The binder covers a largely helical, mostly hydrophobic patch on an SCP2 sterol-binding domain-containing protein from a Clostridia bacterium. A short stretch of strand and a few loop residues complete the surface.

Target sequence: MSQEAIKQLEKRLDPQKTSGINGVYQFELTGDDCKQFFVSFIDGKASFGEGINEDADITLTVSTDNFAQILEGKLNPNLAFITGKLKIKGDMQLALKLQAILG

The binder is a nanobody (VHH) of 123 residues, with this starting sequence: QVQLVESGGGLAQAGGSLRLSCAASGRTSSINMMAWFRQPPGKEREFVAAGEWSGGSTYYADSVKGRFTISRDNAKNTVYLQMNSLKPEDTAVYYCAASNLFSKDGEEPYVYWGQGTQVTVSS

The predicted pose of the binder on its target:
Amino acid sequence: MSQEAIKQLEKRLDPQKTSGINGVYQFELTGDDCKQFFVSFIDGKASFGEGINEDADITLTVSTDNFAQILEGKLNPNLAFITGKLKIKGDMQLALKLQAILG
Amino acid sequence: QVQLVESGGGLAQAGGSLRLSCAASGRTSSINMMAWFRQPPGKEREFVAAGEWSGGSTYYADSVKGRFTISRDNAKNTVYLQMNSLKPEDTAVYYCAASNLFSKDGEEPYVYWGQGTQVTVSS
């Protein structure tokens, strides 16, 4: 279901860049097939889950194609945000750490 | 908060040029990207150009590549849109936007918008 998106993100995560992150990031991927997964960080160590985590601290909404392009470095996440292709809602402190995750 | 004020709009002839300005004030240290959008008559707002606040990459819609240039003056906290080779289809209200995604100031991610400035290109 969300395994390809999870693999894409897991492949690019750098434990040194995510050090110190604590919280749950919910990803809501839009498009023809809606996909949901979440990443839980405990002191920078990521674990992944499928579906919606009702206790997520922050939610990112983006199309599956744009998500892939962001992770491939083909779409700047700041550009995606200002154009409305990436929506972010939730904990401000975790939003600041998105650079370590997406960029 | 960030406030954006556009200026430089007006009437131009096809083939002519205009330069739009967007002055940013307030907590401008939180801005990491500035952009221009436009809303043609009877149409939805569309992307025109964007640039990273600290310098670096710029981005353009296909319809304006080669004709429009986004730039900035850090000393004045001002972003410009140089519009050359204007066409009647460039007629629109032009909006400046700024985002604070990845800001180190701890603010919630937001997009700030200006009031808009009218550009009219006659044939």

Residues are numbered sequentially along each chain, without an antibody numbering scheme. Every structure and outcome here is a computed prediction, untested by experiment. Each design is built on and compared with the best one so far, called the template.

## Design 1: S99A

Binder S99, in CDR3, rests against target F81 and I82. Would S99A hurt how the binder sticks to the target? Yes, it is predicted to hurt. The variant has no reliable pose. Alanine removes only the hydroxyl, which suggests that this group is useful here.

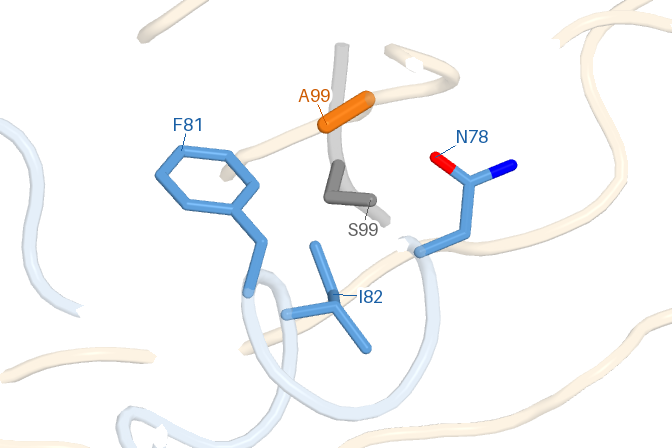
S99A beside target N78, F81 and I82, with the old side chain in gray, the new in orange and target residues in blue. Throughout, dashed lines are the polar contacts of just the one model drawn; the description keeps to bonds found in a majority of the models.

## Design 2: A50V

Binder A50, in CDR2, just grazes target L79. Does the binder bind better with A50V? No, it is predicted to bind far worse. No dependable complex emerges, perhaps because there is too little room for a branched side chain.

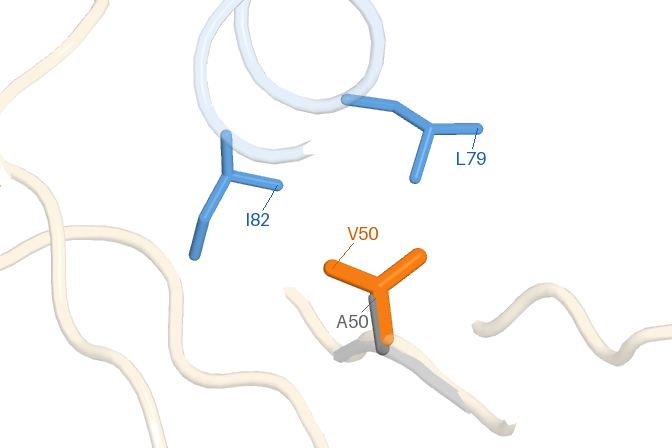
A50V, overlaid on the template's pose, with target L79 and I82.

## Design 3: S99Q

Does S99Q, at the serine lying against target F81 and I82, damage binding? It does; predicted binding suffers badly. The binder's placement becomes uncertain. Since alanine also loses ground, the position probably needs a side chain that is both small and polar.

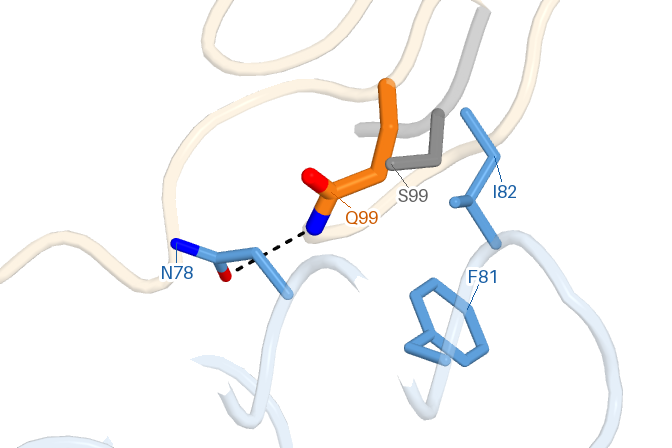
S99Q with target N78, F81 and I82.

## Design 4: A97V

Binder A97, at the base of CDR3, touches target I82. Before A97V goes on an order sheet, does it hurt binding? Yes, binding is expected to suffer. Valine still meets I82, but binder A35 no longer does, so the added bulk may nudge I82 out of a snug fit.

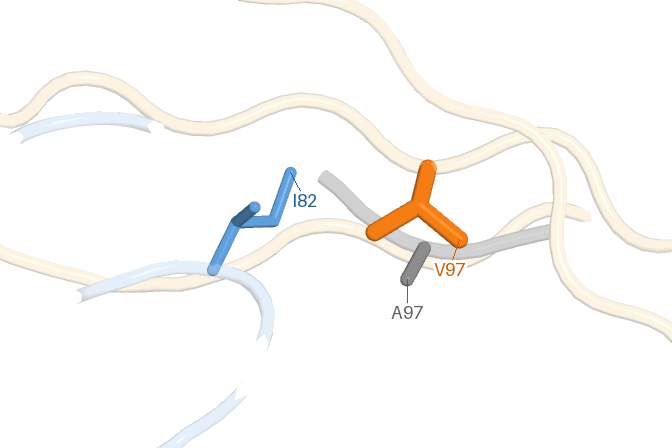
A97V with target I82.

## Design 5: E108Y

Binder E108, in CDR3, lies against target M92. Does E108Y make the binder less effective? No, it is predicted to bind far more effectively. Tyrosine contacts target G90, M92 and A95 and hydrogen-bonds to the G90 backbone. Its ring likely suits this nonpolar surface better than a charged glutamate does. The gain comes although binder S99, L101 and F102 lose packing against target F81, I88 and N78, respectively. This design becomes the template.

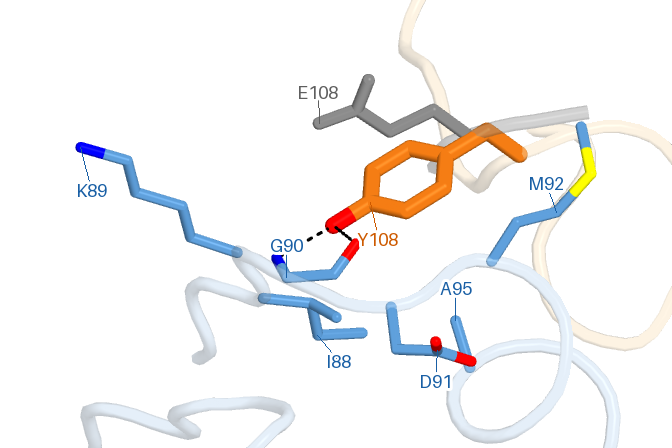
E108Y with target I88, K89, G90, D91, M92 and A95.

## Design 6: L101S/Y108L

Binder L101 touches target N78 and F81, and its backbone hydrogen-bonds to N78. Binder Y108 covers target G90, M92 and A95. Would L101S/Y108L hurt binding? Yes, it is predicted to hurt greatly. S101 only brushes N78, and L108 keeps just M92, without the bond to G90. Binder N32 gains a hydrogen bond to N78, and binder S99 regains F81. Lost packing and hydrogen bonds probably explain the drop, but neither substitution can be blamed alone.

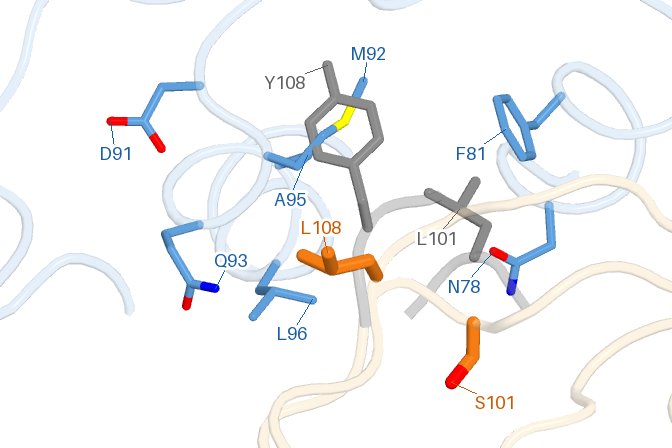
L101S/Y108L with target residues including N78, F81, M92 and A95.

## Design 7: N32T

In the template, binder N32 of CDR1 scarcely reaches target N78. Does the binder bind better with N32T? Yes, predicted binding is better. Threonine hydrogen-bonds to N78, plausibly because its short, branched side chain holds the hydroxyl in place. N32T joins E108Y in the template.

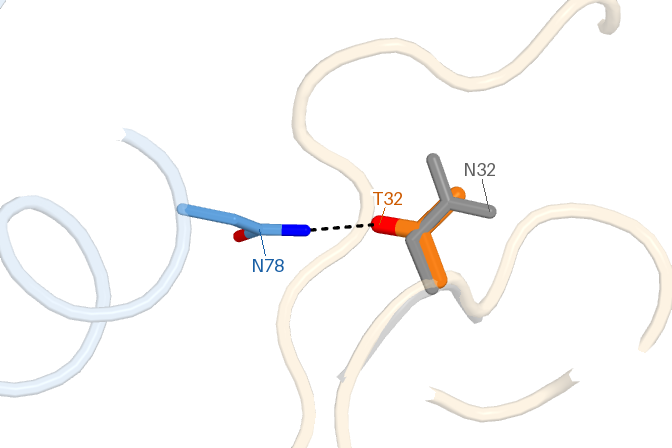
N32T with target N78.

## Design 8: F102Q

Binder F102, in CDR3, sits against target P77, L98 and Q99. Does F102Q damage binding? It does; modelled binding falls sharply. Glutamine retains only Q99. Binder S99 picks up target F81, but it and binder L101 lose the hydrogen bonds they make to target N78 in the template. A polar amide seems a poor replacement for a ring beside proline and leucine.

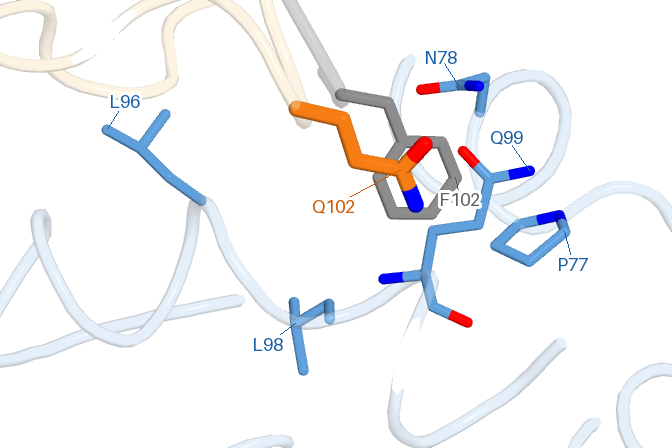
F102Q with target P77, N78, L96, L98 and Q99.

## Design 9: Y110E

Binder Y110, in CDR3, only skims target F81. If Y110E were ordered, would it cost any binding? No, it is predicted to be essentially neutral. Glutamate makes equally little contact, which probably explains why so different a side chain is tolerated. The template keeps Y110.

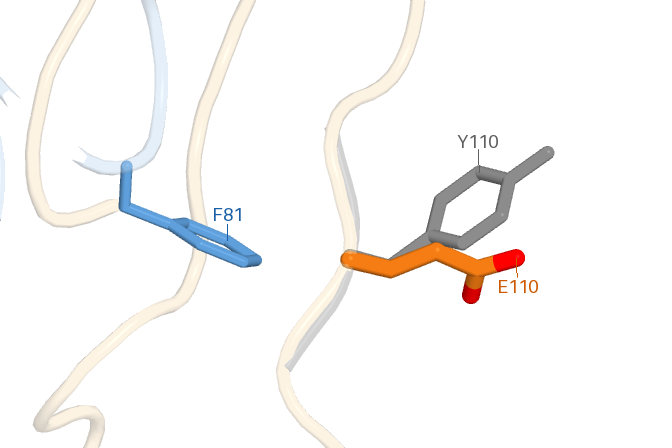
Y110E with target F81.

## Design 10: Y59W

Binder Y59, in CDR2, lies on target N76 and L79 and hydrogen-bonds to N76. Does Y59W make the binder less effective? No, it is expected to be about equally effective. Tryptophan touches both residues, but neither it nor binder E52 now hydrogen-bonds to N76. The larger ring may offset that loss. The template is unchanged.

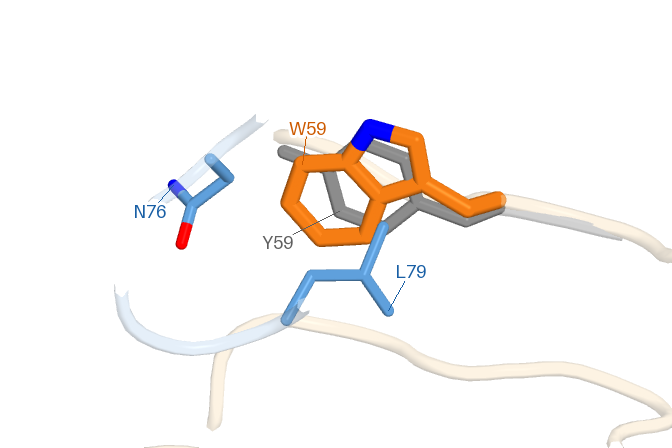
Y59W with target N76 and L79.

## Design 11: F102L

Would F102L, replacing the ring that meets target P77, L98 and Q99, weaken the binder's hold? Yes, it is predicted to. Leucine reaches all three, and binder S99 gains target F81. However, binder T32 and S99 lose their hydrogen bonds to target N78, and binder Y59 loses packing against target N76. Taken with F102Q, this suggests that hydrophobicity helps and that the ring's shape also matters for seating the loop.

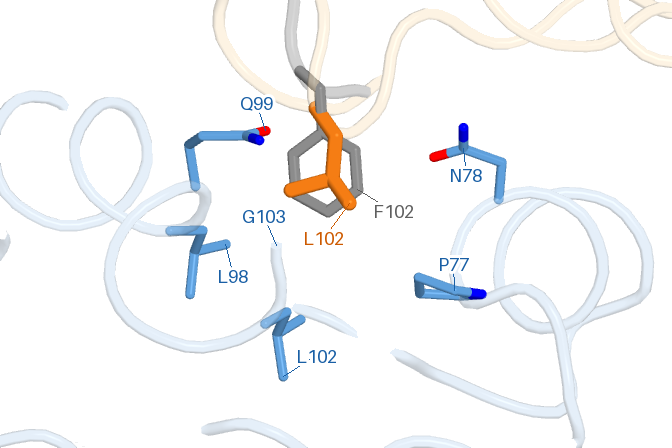
F102L with target residues including P77, N78, L98 and Q99.

## Design 12: Y59W/S103N

Binder Y59 contacts target N76 and L79, while binder S103, in CDR3, has no lasting target contact. Does the binder bind better with Y59W/S103N? Yes, it is predicted to bind better. W59 again covers N76 and L79, and the hydrogen bonds to N76 again disappear. N103 finds no steady partner on the target, but binder F37 now reaches target I82.

Y59W alone is neutral on the same template, so the gain appears to need S103N, by itself or with the tryptophan. The contacts do not show how it acts. Both substitutions enter the template.

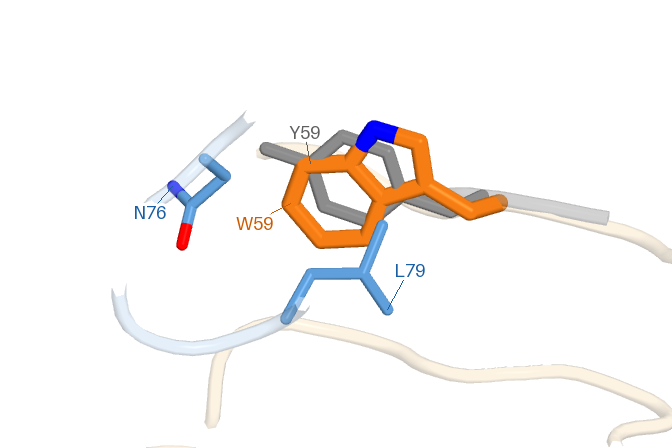
Y59W, one of the two substitutions, with target N76 and L79.

## Design 13: N100Q

Binder N100, in CDR3, makes no consistent contact with the target. Does N100Q damage binding? It does; computed binding suffers. Glutamine makes no consistent contact either, yet binder F37 loses target I82. An indirect effect on loop shape is possible, but the cause is unclear.

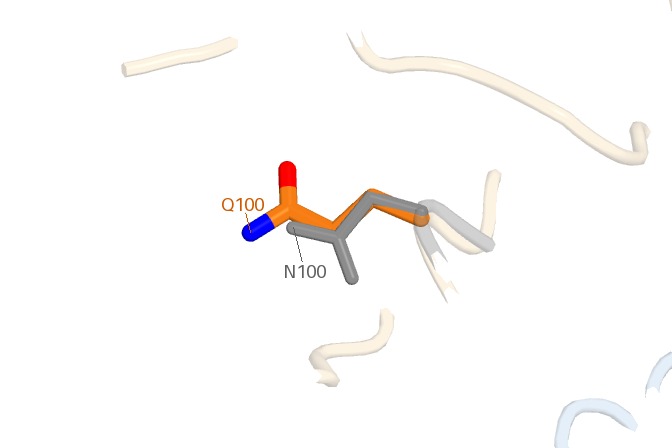
N100Q, with no target residue near enough to draw.

## Design 14: V111F

Binder V111, in CDR3, presses on target F81 and I82. Before ordering V111F, should we expect it to hurt binding? Yes, predicted binding suffers severely. No convincing pose is found, probably because the ring is too large for the space that valine fills.

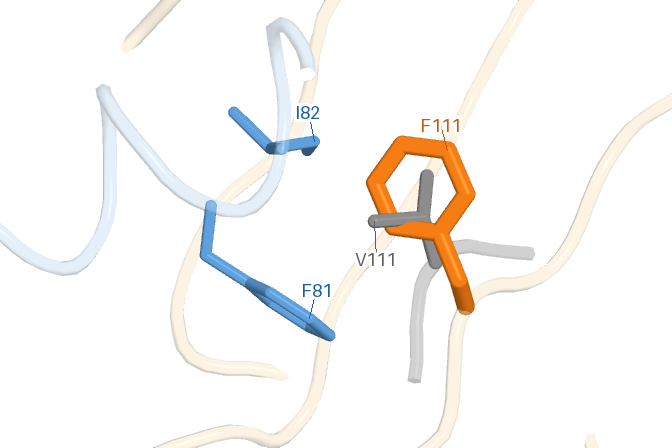
V111F with target F81 and I82.

## Design 15: P109G

Binder P109, in CDR3, nestles among target F81, I88 and A95. Does P109G make the binder less effective? Yes, it is predicted to be far less effective. The complex cannot be modelled with confidence. Glycine removes both a nonpolar ring and a restraint on the backbone, and either loss could matter.

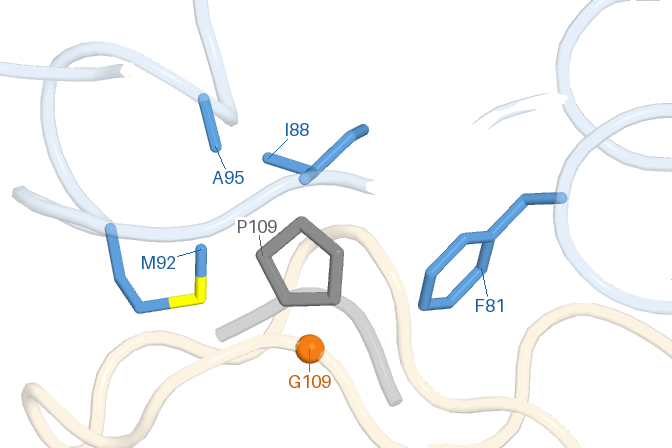
P109G with target F81, I88, M92 and A95.

## Design 16: V111L

Would V111L, at the valine touching target F81 and I82, hurt binding? Yes, it is predicted to hurt. Leucine keeps both contacts, and binder L101 gains target I88, so lost contacts are not the explanation. With phenylalanine faring worse still, the trend suggests a size limit.

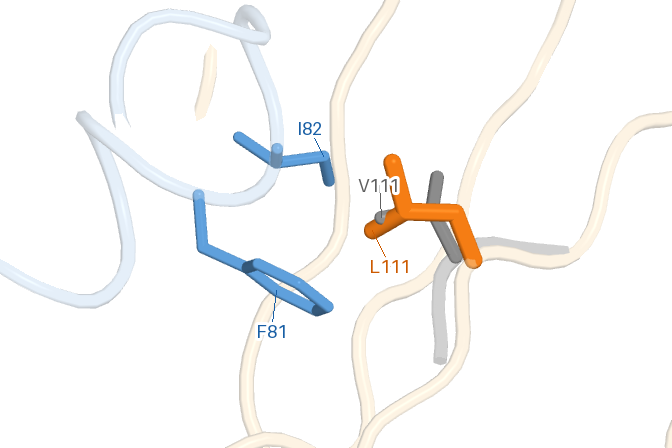
V111L with target F81 and I82.

## Design 17: M34F

Binder M34, in CDR1, has only glancing contact with target I82. Does the binder bind better with M34F? No, predicted binding is about the same. Phenylalanine also hardly meets I82. Binder S99 gains packing against target F81, and binder F102 against target G103, while binder F37 loses I82 and binder S99 and L101 lose their hydrogen bonds to target N78. These shifts may cancel out. The template keeps M34.

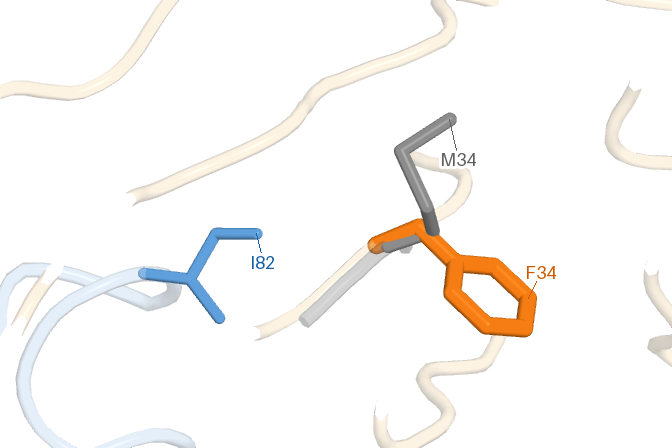
M34F with target I82.

## Design 18: A35F

Binder A35, in CDR1, abuts target I82. Does A35F damage binding? It does; the predicted loss is large. The variant lacks a trustworthy pose, and a likely reason is that the ring takes up the space I82 needs.

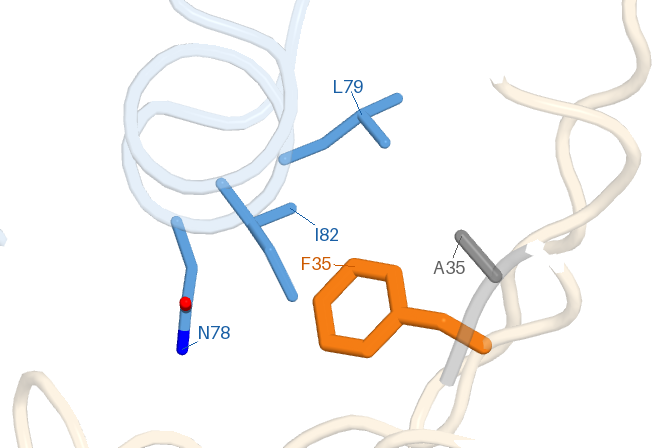
A35F with target N78, L79 and I82.

## Design 19: F102L/G106N

Binder F102 contacts target P77, L98 and Q99, while binder G106, also in CDR3, just brushes target L96. Before F102L/G106N goes on order, does it hurt binding? Yes, binding is expected to suffer greatly. Leucine keeps the three contacts, and N106 settles against L96. Binder S99 and L101 gain target F81 and I88, respectively, but S99 loses its hydrogen bond to target N78.

F102L alone is unfavorable on an earlier template, and replacing a flexible glycine may add strain. Because the templates differ, each substitution's share is uncertain.

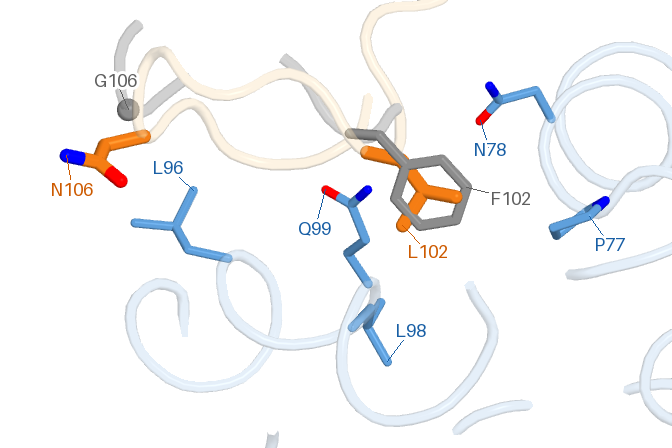
F102L/G106N with target P77, N78, L96, L98 and Q99.

## What this target wants from a binder

The best overall is design 12, which carries N32T/Y59W/S103N/E108Y. It has a confidently modelled interface and is predicted to bind far better than the starting nanobody.

Final sequence: QVQLVESGGGLAQAGGSLRLSCAASGRTSSITMMAWFRQPPGKEREFVAAGEWSGGSTWYADSVKGRFTISRDNAKNTVYLQMNSLKPEDTAVYYCAASNLFNKDGEYPYVYWGQGTQVTVSS

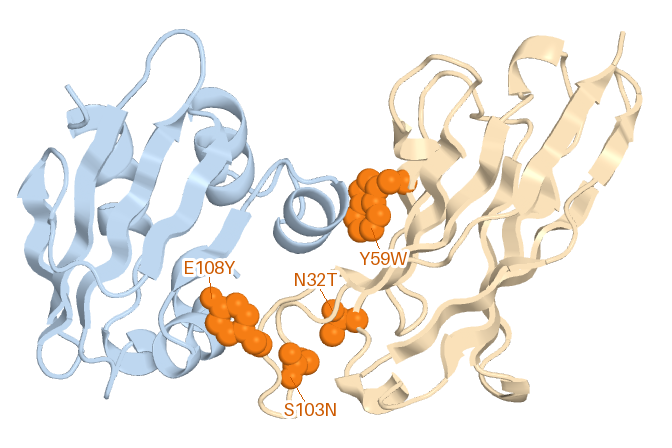
The whole final complex, with the target in pale blue, the binder in pale orange and side chains that differ from the start as orange spheres.

The predictions favor a close, nonpolar fit around target L79, F81, I82 and T83, supplied by binder M33, A35, F37, F47, A97, P109 and V111. They favor keeping alanine at binder positions 35, 50 and 97, valine at 111 and proline at 109.

Around this center, they favor aromatic rings. Binder Y108, the source of the largest gain, covers target M92 and A95 and bonds to the target's G90 backbone. Binder F102 covers target P77, L98 and Q99, and either tyrosine or tryptophan serves at binder position 59. Target N78 is best met by hydrogen bonds from the binder's small, polar T32 and S99 and from its L101 backbone.

The predictions argue against adding bulk around target I82, giving up the ring at binder 102, or shrinking binder 101 and 108 together. Binder positions 34 and 110 each tolerate the one substitution tried. Residues without steady target contact can still matter, and the predictions favor keeping binder N100 and pairing N103 with W59.